# Sequence swaps in a minibinder against a Nocardia DUF3558 protein

The target is a DUF3558 domain-containing protein from Nocardia.

Target sequence: MNRIATSVLAIALTVGLTAGCSPDEEPEATISLSELCIPWNDYLVNELHIDGVTGGTRDPRFKMEKGGSGHRTCTFNWAGSWGIAASLFEDRDSNLPPVERERVRTASANVRTGQGYKQVDGYGYPTWVLDRRPGAKEVSQVEVDVYVNDHIAGFNISQPATQPMTDEQLANTIRFTIALAEKLTR

Starting binder sequence: MSFKEELMKFALKNGDFDDQKKFVKKYFEKRGIELSNEELNKIVFGFMPYFQFYLHYVLPYELA

Structure prediction before any mutation:
């Protein structure tokens, strides 16, 4: 309990909080934060059985220069030291000419592949999964990205390595991510 | 180069949460600051949304 520990906590808060102080976004936004966060909270509690979720929602707007509309992120606290987030944002590529859109999509795929994401078939939409459950020591991690109706729907969870998401839970989570994105982007 | 920039550079090469914690731990140890596991978790979790924003909304446009 010294001044050094206080400074580190201030650094962490600055990284997390400054992105959330954006001004008004409603001119082009059609999806409210509650329309995204309430169903996700219900899914976390009822289907993933994460009972420590307090229903906390945050609206940290990551302001993007040029084309930063429609971005929504829900952050959920679980047992203090783990993280859960879900997002839905407009694919910025939607207004690009087809050739340029394809170049950006290819670059995005290359970035994901380089990070260890794998494309997963069978869900009806382009689906990318980062599965860091195997070999996890302290924290298991899963990230899901799905392209639905010119939007990118995302989910990520970091859990104790002793309590990883099961394969059935992962598949159900991908399906829920898609279903909610379809509902909200029609 | 700032801490956030160095962590971003490291994370682009290695997205493993445990390895990012080790990097952060060493970064502050070289500067005389010993971080607890809870503090390390908060830093890496707090960085994660910024990193994912960069991966999805900045880097692909720079590479294309």
């Amino acid at each position: 309990m010294n001044r050094i520990a206080t400074s580190v906590l201030a650094i962490a808060l600055t990284v997390g909080l400054t992105a959330g102080c954006s001004p008004d976004e409603e001119p082009e936004a059609t999806i409210s934060l509650s329309e995204l966060c309430i169903p996700w909270n219900d899914y976390l509690v009822n289907e993933l059985h994460i009972d420590g979720v307090t229903g906390g929602t945050r609206d940290p707007r990551f302001k993007m220069e040029k084309g930063g509309s429609g971005h929504r992120t829900c952050t959920f606290n679980w047992a203090g030291s783990w993280g859960i987030a879900a997002s839905l944002f407009e694919d910025r590529d939607s207004n690009l000419p087809p050739v340029e859109r394809e170049r950006v999509r290819t670059a995005s795929a290359n970035v994901r592949t380089g990070q260890g994401y794998k494309q997963v078939d069978g869900y009806g939409y382009p689906t990318w999964v980062l599965d860091r459950r195997p070999g996890a020591k302290e924290v298991s991690q899963v990230e899901v990205d799905v392209y639905v109706n010119d939007h990118i729907a995302g989910f990520n969870i970091s859990q104790p390595a002793t309590q990883p998401m099961t394969d059935e839970q992962l598949a159900n989570t991908i399906r829920f991510t898609i279903a909610l994105a379809e509902k909200l982007t029609r | 180069m700032s801490f956030k920039e160095e962590l971003m550079k490291f994370a682009l090469k290695n997205g493993d949460f445990d390895d990012q914690k080790k990097f952060v731990k060493k970064y502050f140890e070289k500067r005389g600051i010993e971080l607890s596991n809870e503090e390390l978790n908060k830093i890496v979790f707090g960085f994660m949304p910024y990193f994912q924003f960069y991966l999805h909304y900045v880097l692909p446009y720079e590479l294309a």

All structures, and the effect of each swap on binding, are computed by a prediction model rather than measured.

## Asn41 to Leu

The starting binder is the first template, the best design so far against which each mutant is compared. Its Asn41, in helix 3, has no consistent target contact. A swap to Leu is predicted to be harmless but brings no gain, and is dropped. The binder shifts, and Leu41 rests against target Ser81.

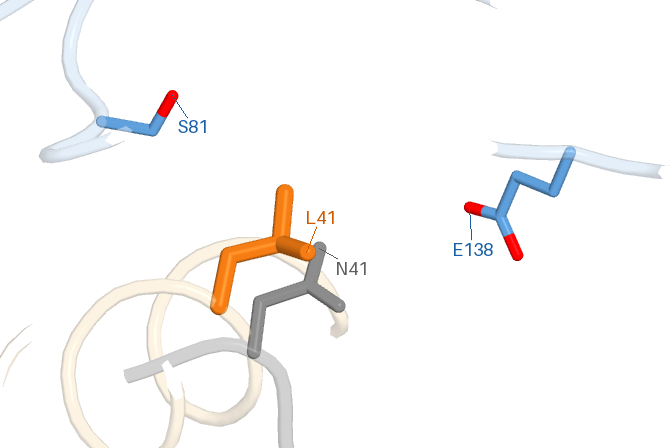
Asn41 to Leu, with the old side chain in gray, the new one in orange, and target Ser81 and Glu138 in blue. Here and below, any dashes link polar atoms that lie close in one sampled model; some don't hold up in repeat predictions, and the text doesn't count them.

## Lys4 to Leu

Binder Lys4, in helix 1, makes no lasting contact with the target. Predicted binding is about the same with Leu, so the template stands. In a shifted pose, Leu4 meets target Ile11, a nonpolar contact that appears to add little.

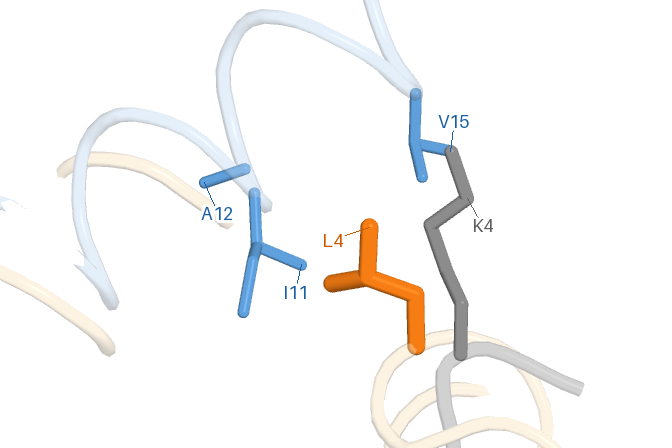
Lys4 to Leu, with target Ile11, Ala12 and Val15.

## Leu12 to Tyr, Asn37 to His, Tyr57 to Arg and Pro60 to Arg

In helix 1, the backbone of binder Leu12 hydrogen-bonds to target Gln115. In helix 3, Asn37 grazes target Glu138, and Pro60 sits on target Ala107 and Ser108. Binder Tyr57 lies against target Met64, Phe89 and Arg92, bonding to the last through its backbone.

Together, the four swaps are predicted to impair binding, and none is kept. The model cannot place this mutant reliably. Two new arginines near target Arg92 and Arg103 may replace ring packing with charge repulsion, but no single swap can be blamed.

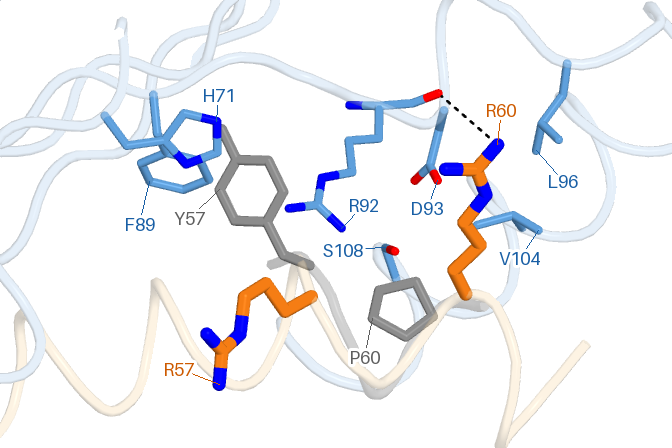
Tyr57 to Arg and Pro60 to Arg, with target residues including Phe89, Arg92, Val104 and Ser108.

## Tyr57 to Phe

This swap removes the hydroxyl from the binder ring that touches target Met64, Phe89 and Arg92. The predicted effect is neutral, and the template keeps Tyr. Although the pose moves, Phe57 still contacts Phe89 and Arg92, suggesting that the hydroxyl is dispensable.

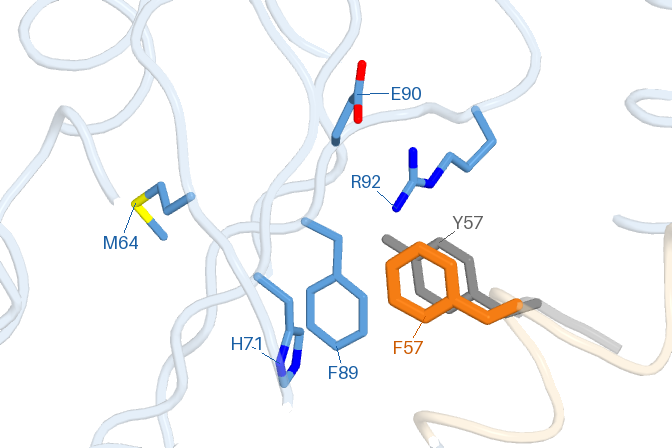
Tyr57 to Phe, with target Met64, His71, Phe89, Glu90 and Arg92.

## Gly15 to Tyr

Binder Gly15, in the loop after helix 1, makes a backbone hydrogen bond to target Arg132. By the model, the Tyr mutant is about as likely to bind as the template, and it is set aside. The bond survives a shift in pose, and the ring reaches target Leu130 and Arg132 without evident benefit.

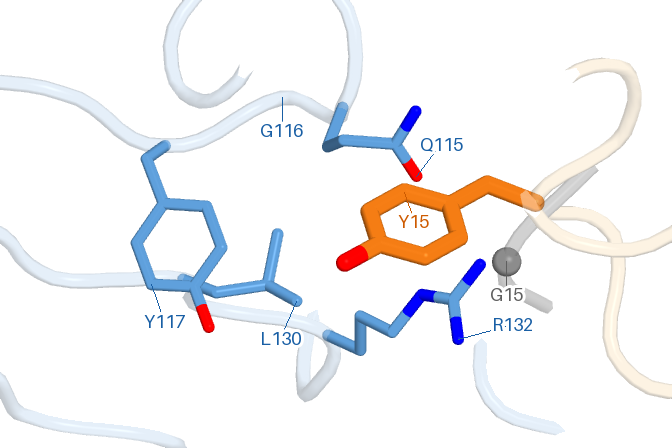
Gly15 to Tyr, with target residues including Gln115, Leu130 and Arg132.

## Met48 to Pro

From the middle of helix 3, binder Met48 lightly brushes target Gln141, Glu143, Asn156 and Ser158. Pro gives a predicted loss, so Met stays. No dependable pose emerges. Proline lacks the backbone NH needed for helical hydrogen bonding, so it probably distorts the helix that carries most of the interface.

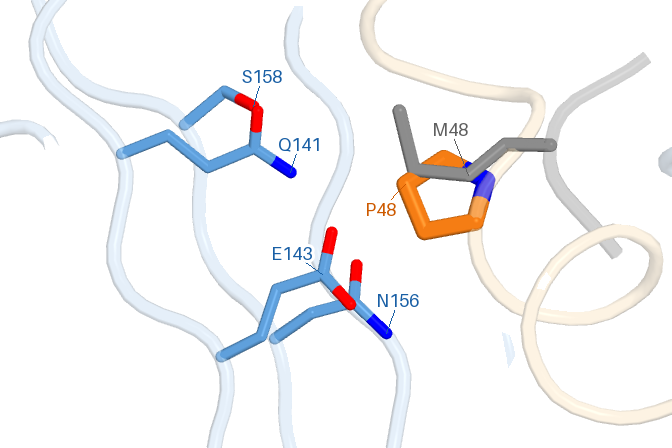
Met48 to Pro, with target Gln141, Glu143, Asn156 and Ser158.

## Asn37 to Asp

Binder Asn37 only just reaches target Glu138 from helix 3. Making it acidic leaves predicted binding essentially unchanged, and the swap is not adopted. The binder repositions and Asp37 finds no regular partner, which may be why the charge matters little.

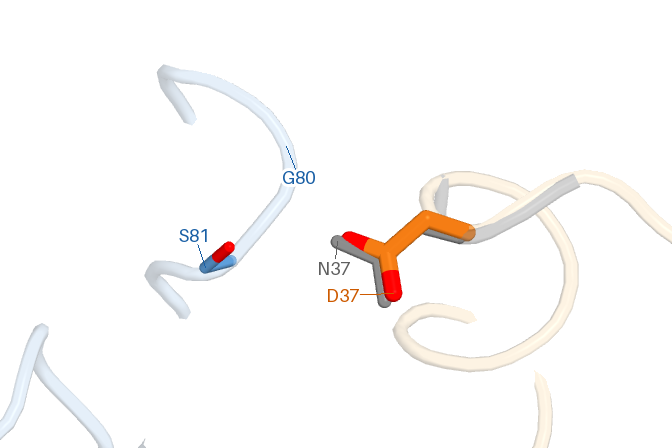
Asn37 to Asp, with the old binder overlaid on the new pose beside target Gly80 and Ser81.

## Gln52 to Arg

Binder Gln52, in helix 3, hydrogen-bonds to Glu143 on a target strand. Arg is predicted to improve binding, and this mutant becomes the template.

Arg52 forms a salt bridge with target Asp145 and hydrogen-bonds to target Ser87 and the backbone of Val144. Next to it, binder Phe53 gains contact with target His71. The long, positive side chain probably suits this acidic part of the sheet because it offers both an opposite charge and several hydrogen-bond donors.

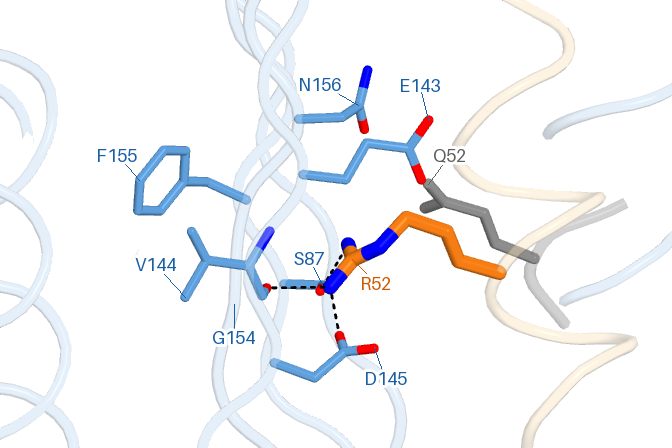
Gln52 to Arg, with target residues including Ser87, Glu143, Val144 and Asp145.

## Asn41 to His

In the new template, binder Asn41 skims target Trp82 and Val139. His yields neither a predicted gain nor a loss and is not retained. It lies against target Ser81, Trp82 and Val139 and bonds to the Ser81 backbone. As with Leu, extra contact here seems to count for little.

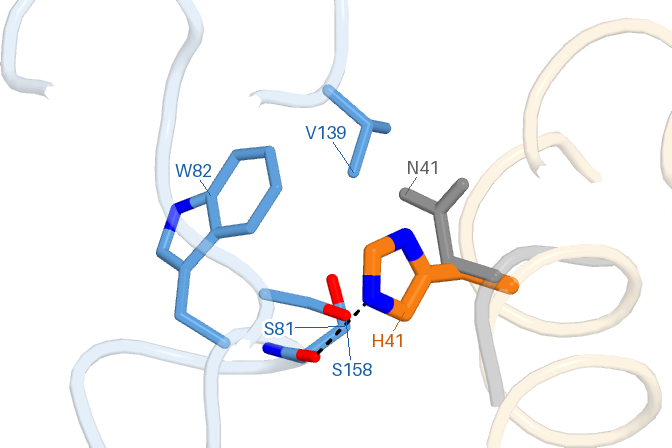
Asn41 to His, with target Ser81, Trp82, Val139 and Ser158.

## Phe17 to Gln, Met48 to Ser, Tyr50 to Trp and Glu62 to Leu

Binder Phe17, in helix 2, rests on target Val139 and Gln141. In helix 3, Met48 now contacts target Asn156, Tyr50 grazes target Leu13, and Glu62 has no stable partner. The combined mutant is a better predicted binder, and all four swaps enter the template.

Gln17 preserves the contacts of Phe and adds a hydrogen bond to target Ser158. Nearby, the backbone of binder Gly15 bonds to target Gln141, while binder Asp18 meets target Lys137 and bonds to the Val139 backbone. Ser48 and Trp50 touch the target only marginally, and Leu62 makes no regular contact. The polar network around position 17 is a plausible cause, although no swap is tested alone.

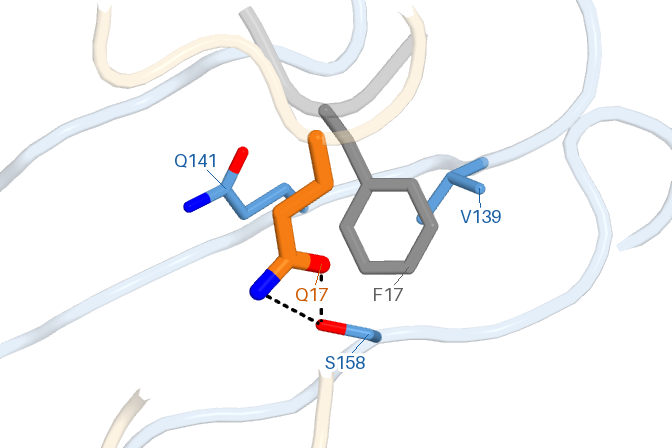
Phe17 to Gln, with target Val139, Gln141 and Ser158.

## Ala64 to Leu

Ala64, the binder's C-terminal residue, nestles against Arg103 and Val104 on a target helix. Leu causes a large predicted loss and is discarded. It contacts target Glu100 instead, and in the shifted pose the distant binder Gln17 loses its bond to target Ser158 while gaining others. The larger side chain may not fit where the methyl group sits, displacing the whole binder.

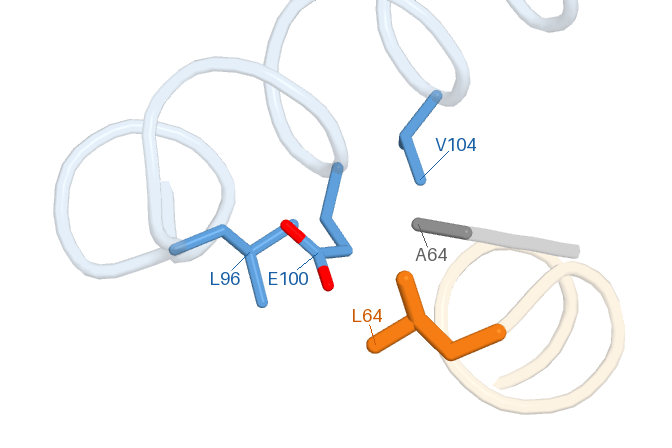
Ala64 to Leu, with the old binder overlaid on the new pose beside target Leu96, Glu100 and Val104.

## Gln17 to Trp

Binder Gln17 lies against target Val139 and Gln141 and hydrogen-bonds to Ser158. The Trp mutant is far less likely to bind, by the model, so Gln remains. Of those partners, Trp17 keeps only Gln141. The pose shifts, breaking the bonds from binder Gly15 to target Gln141 and from binder Asp18 to the target Lys137 backbone. The site accommodates Phe in earlier templates, but the bulkier indole probably disrupts the surrounding polar network.

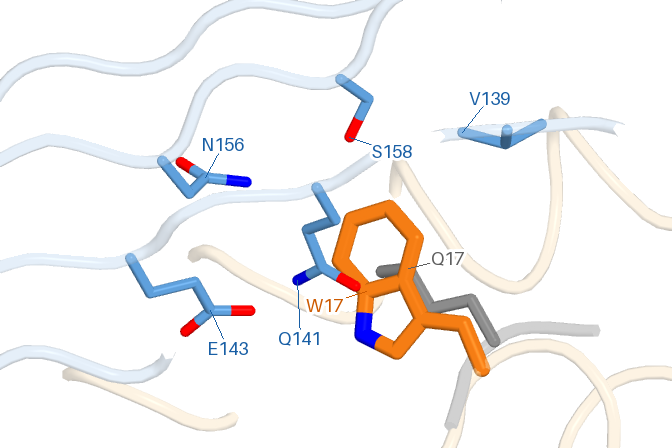
Gln17 to Trp, with target residues including Val139, Gln141 and Ser158.

## Ser48 to Thr

Binder Ser48 makes only glancing contact with target Asn156. Thr is predicted to be helpful and joins the template. It lightly touches target Glu143 and Asn156, and in the adjusted pose binder Asp16 meets target Arg132. The added methyl group may seat helix 3 more favorably, but these sparse contacts do not clearly explain the gain.

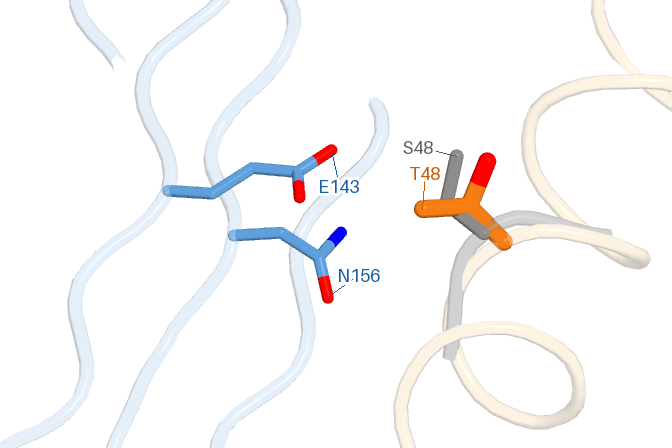
Ser48 to Thr, with target Glu143 and Asn156.

## Arg52 to Val

Binder Arg52 now forms salt bridges with target Glu143 and Asp145, bonds to target Tyr117 and the Val144 backbone, and lies against target Asn156. Val is predicted to impair binding severely, and the template keeps Arg. The mutant has no reliable modelled pose. Short and nonpolar, Val can supply neither the hydrogen bond of Gln nor the charge of Arg, and likely leaves the acidic patch without a partner.

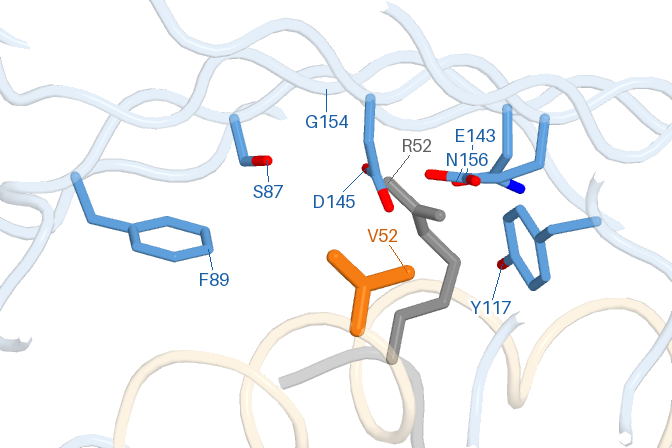
Arg52 to Val, with target residues including Tyr117, Glu143, Asp145 and Asn156.

## Phe28 to Tyr

Binder Phe28, in helix 2, has no persistent contact with the target. Tyr makes no appreciable predicted difference, and the template is unchanged. The new ring also fails to engage the target, which presumably explains the result.

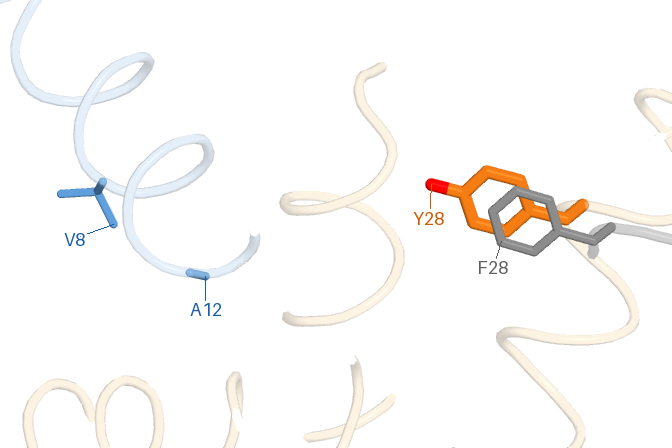
Phe28 to Tyr, with target Val8 and Ala12.

## The final template and what the target favors

The best design carries Phe17 to Gln, Met48 to Thr, Tyr50 to Trp, Gln52 to Arg and Glu62 to Leu. It is a far better predicted binder than the starting design, and its interface is modelled with confidence.

Final binder sequence: MSFKEELMKFALKNGDQDDQKKFVKKYFEKRGIELSNEELNKIVFGFTPWFRFYLHYVLPYLLA

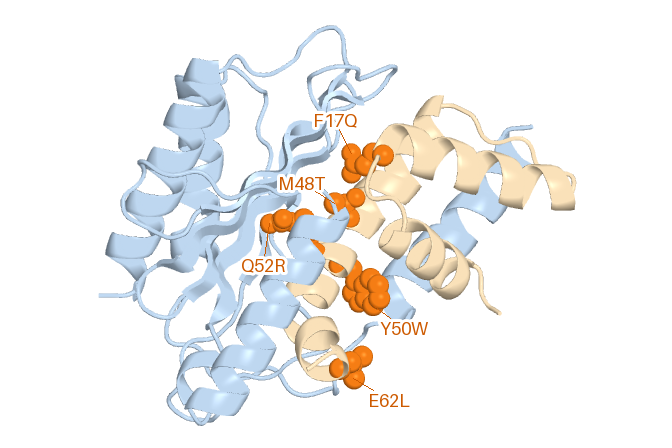
The whole final complex, with the target in pale blue, the binder in pale orange, and side chains that differ from the start as orange spheres.

The predictions favor an unbroken helix 3 that presents Arg52 to target Glu143 and Asp145. Further along, the binder rings Phe53, Tyr57 and Tyr61 cover target His71, Phe89, Arg92 and Val104, with Phe serving about as well as Tyr at 57. Binder Leu55 and Leu59 contact target Val111, and His56 bonds to target Arg112 and Asp145, though these three positions are untested.

At binder position 17, the favored design has Gln, bonded to target Ser158 within a polar network shared with binder Gly15 and Asp18. The model prefers Thr to Ser at 48, and the small Ala to Leu at 64.

The predictions argue against Pro at 48, Val at 52, Trp at 17, and the combination that includes Arg at 57 and 60. The single swaps tried at binder positions 4, 15, 28, 37 and 41 bring no predicted gain, even where they add contacts.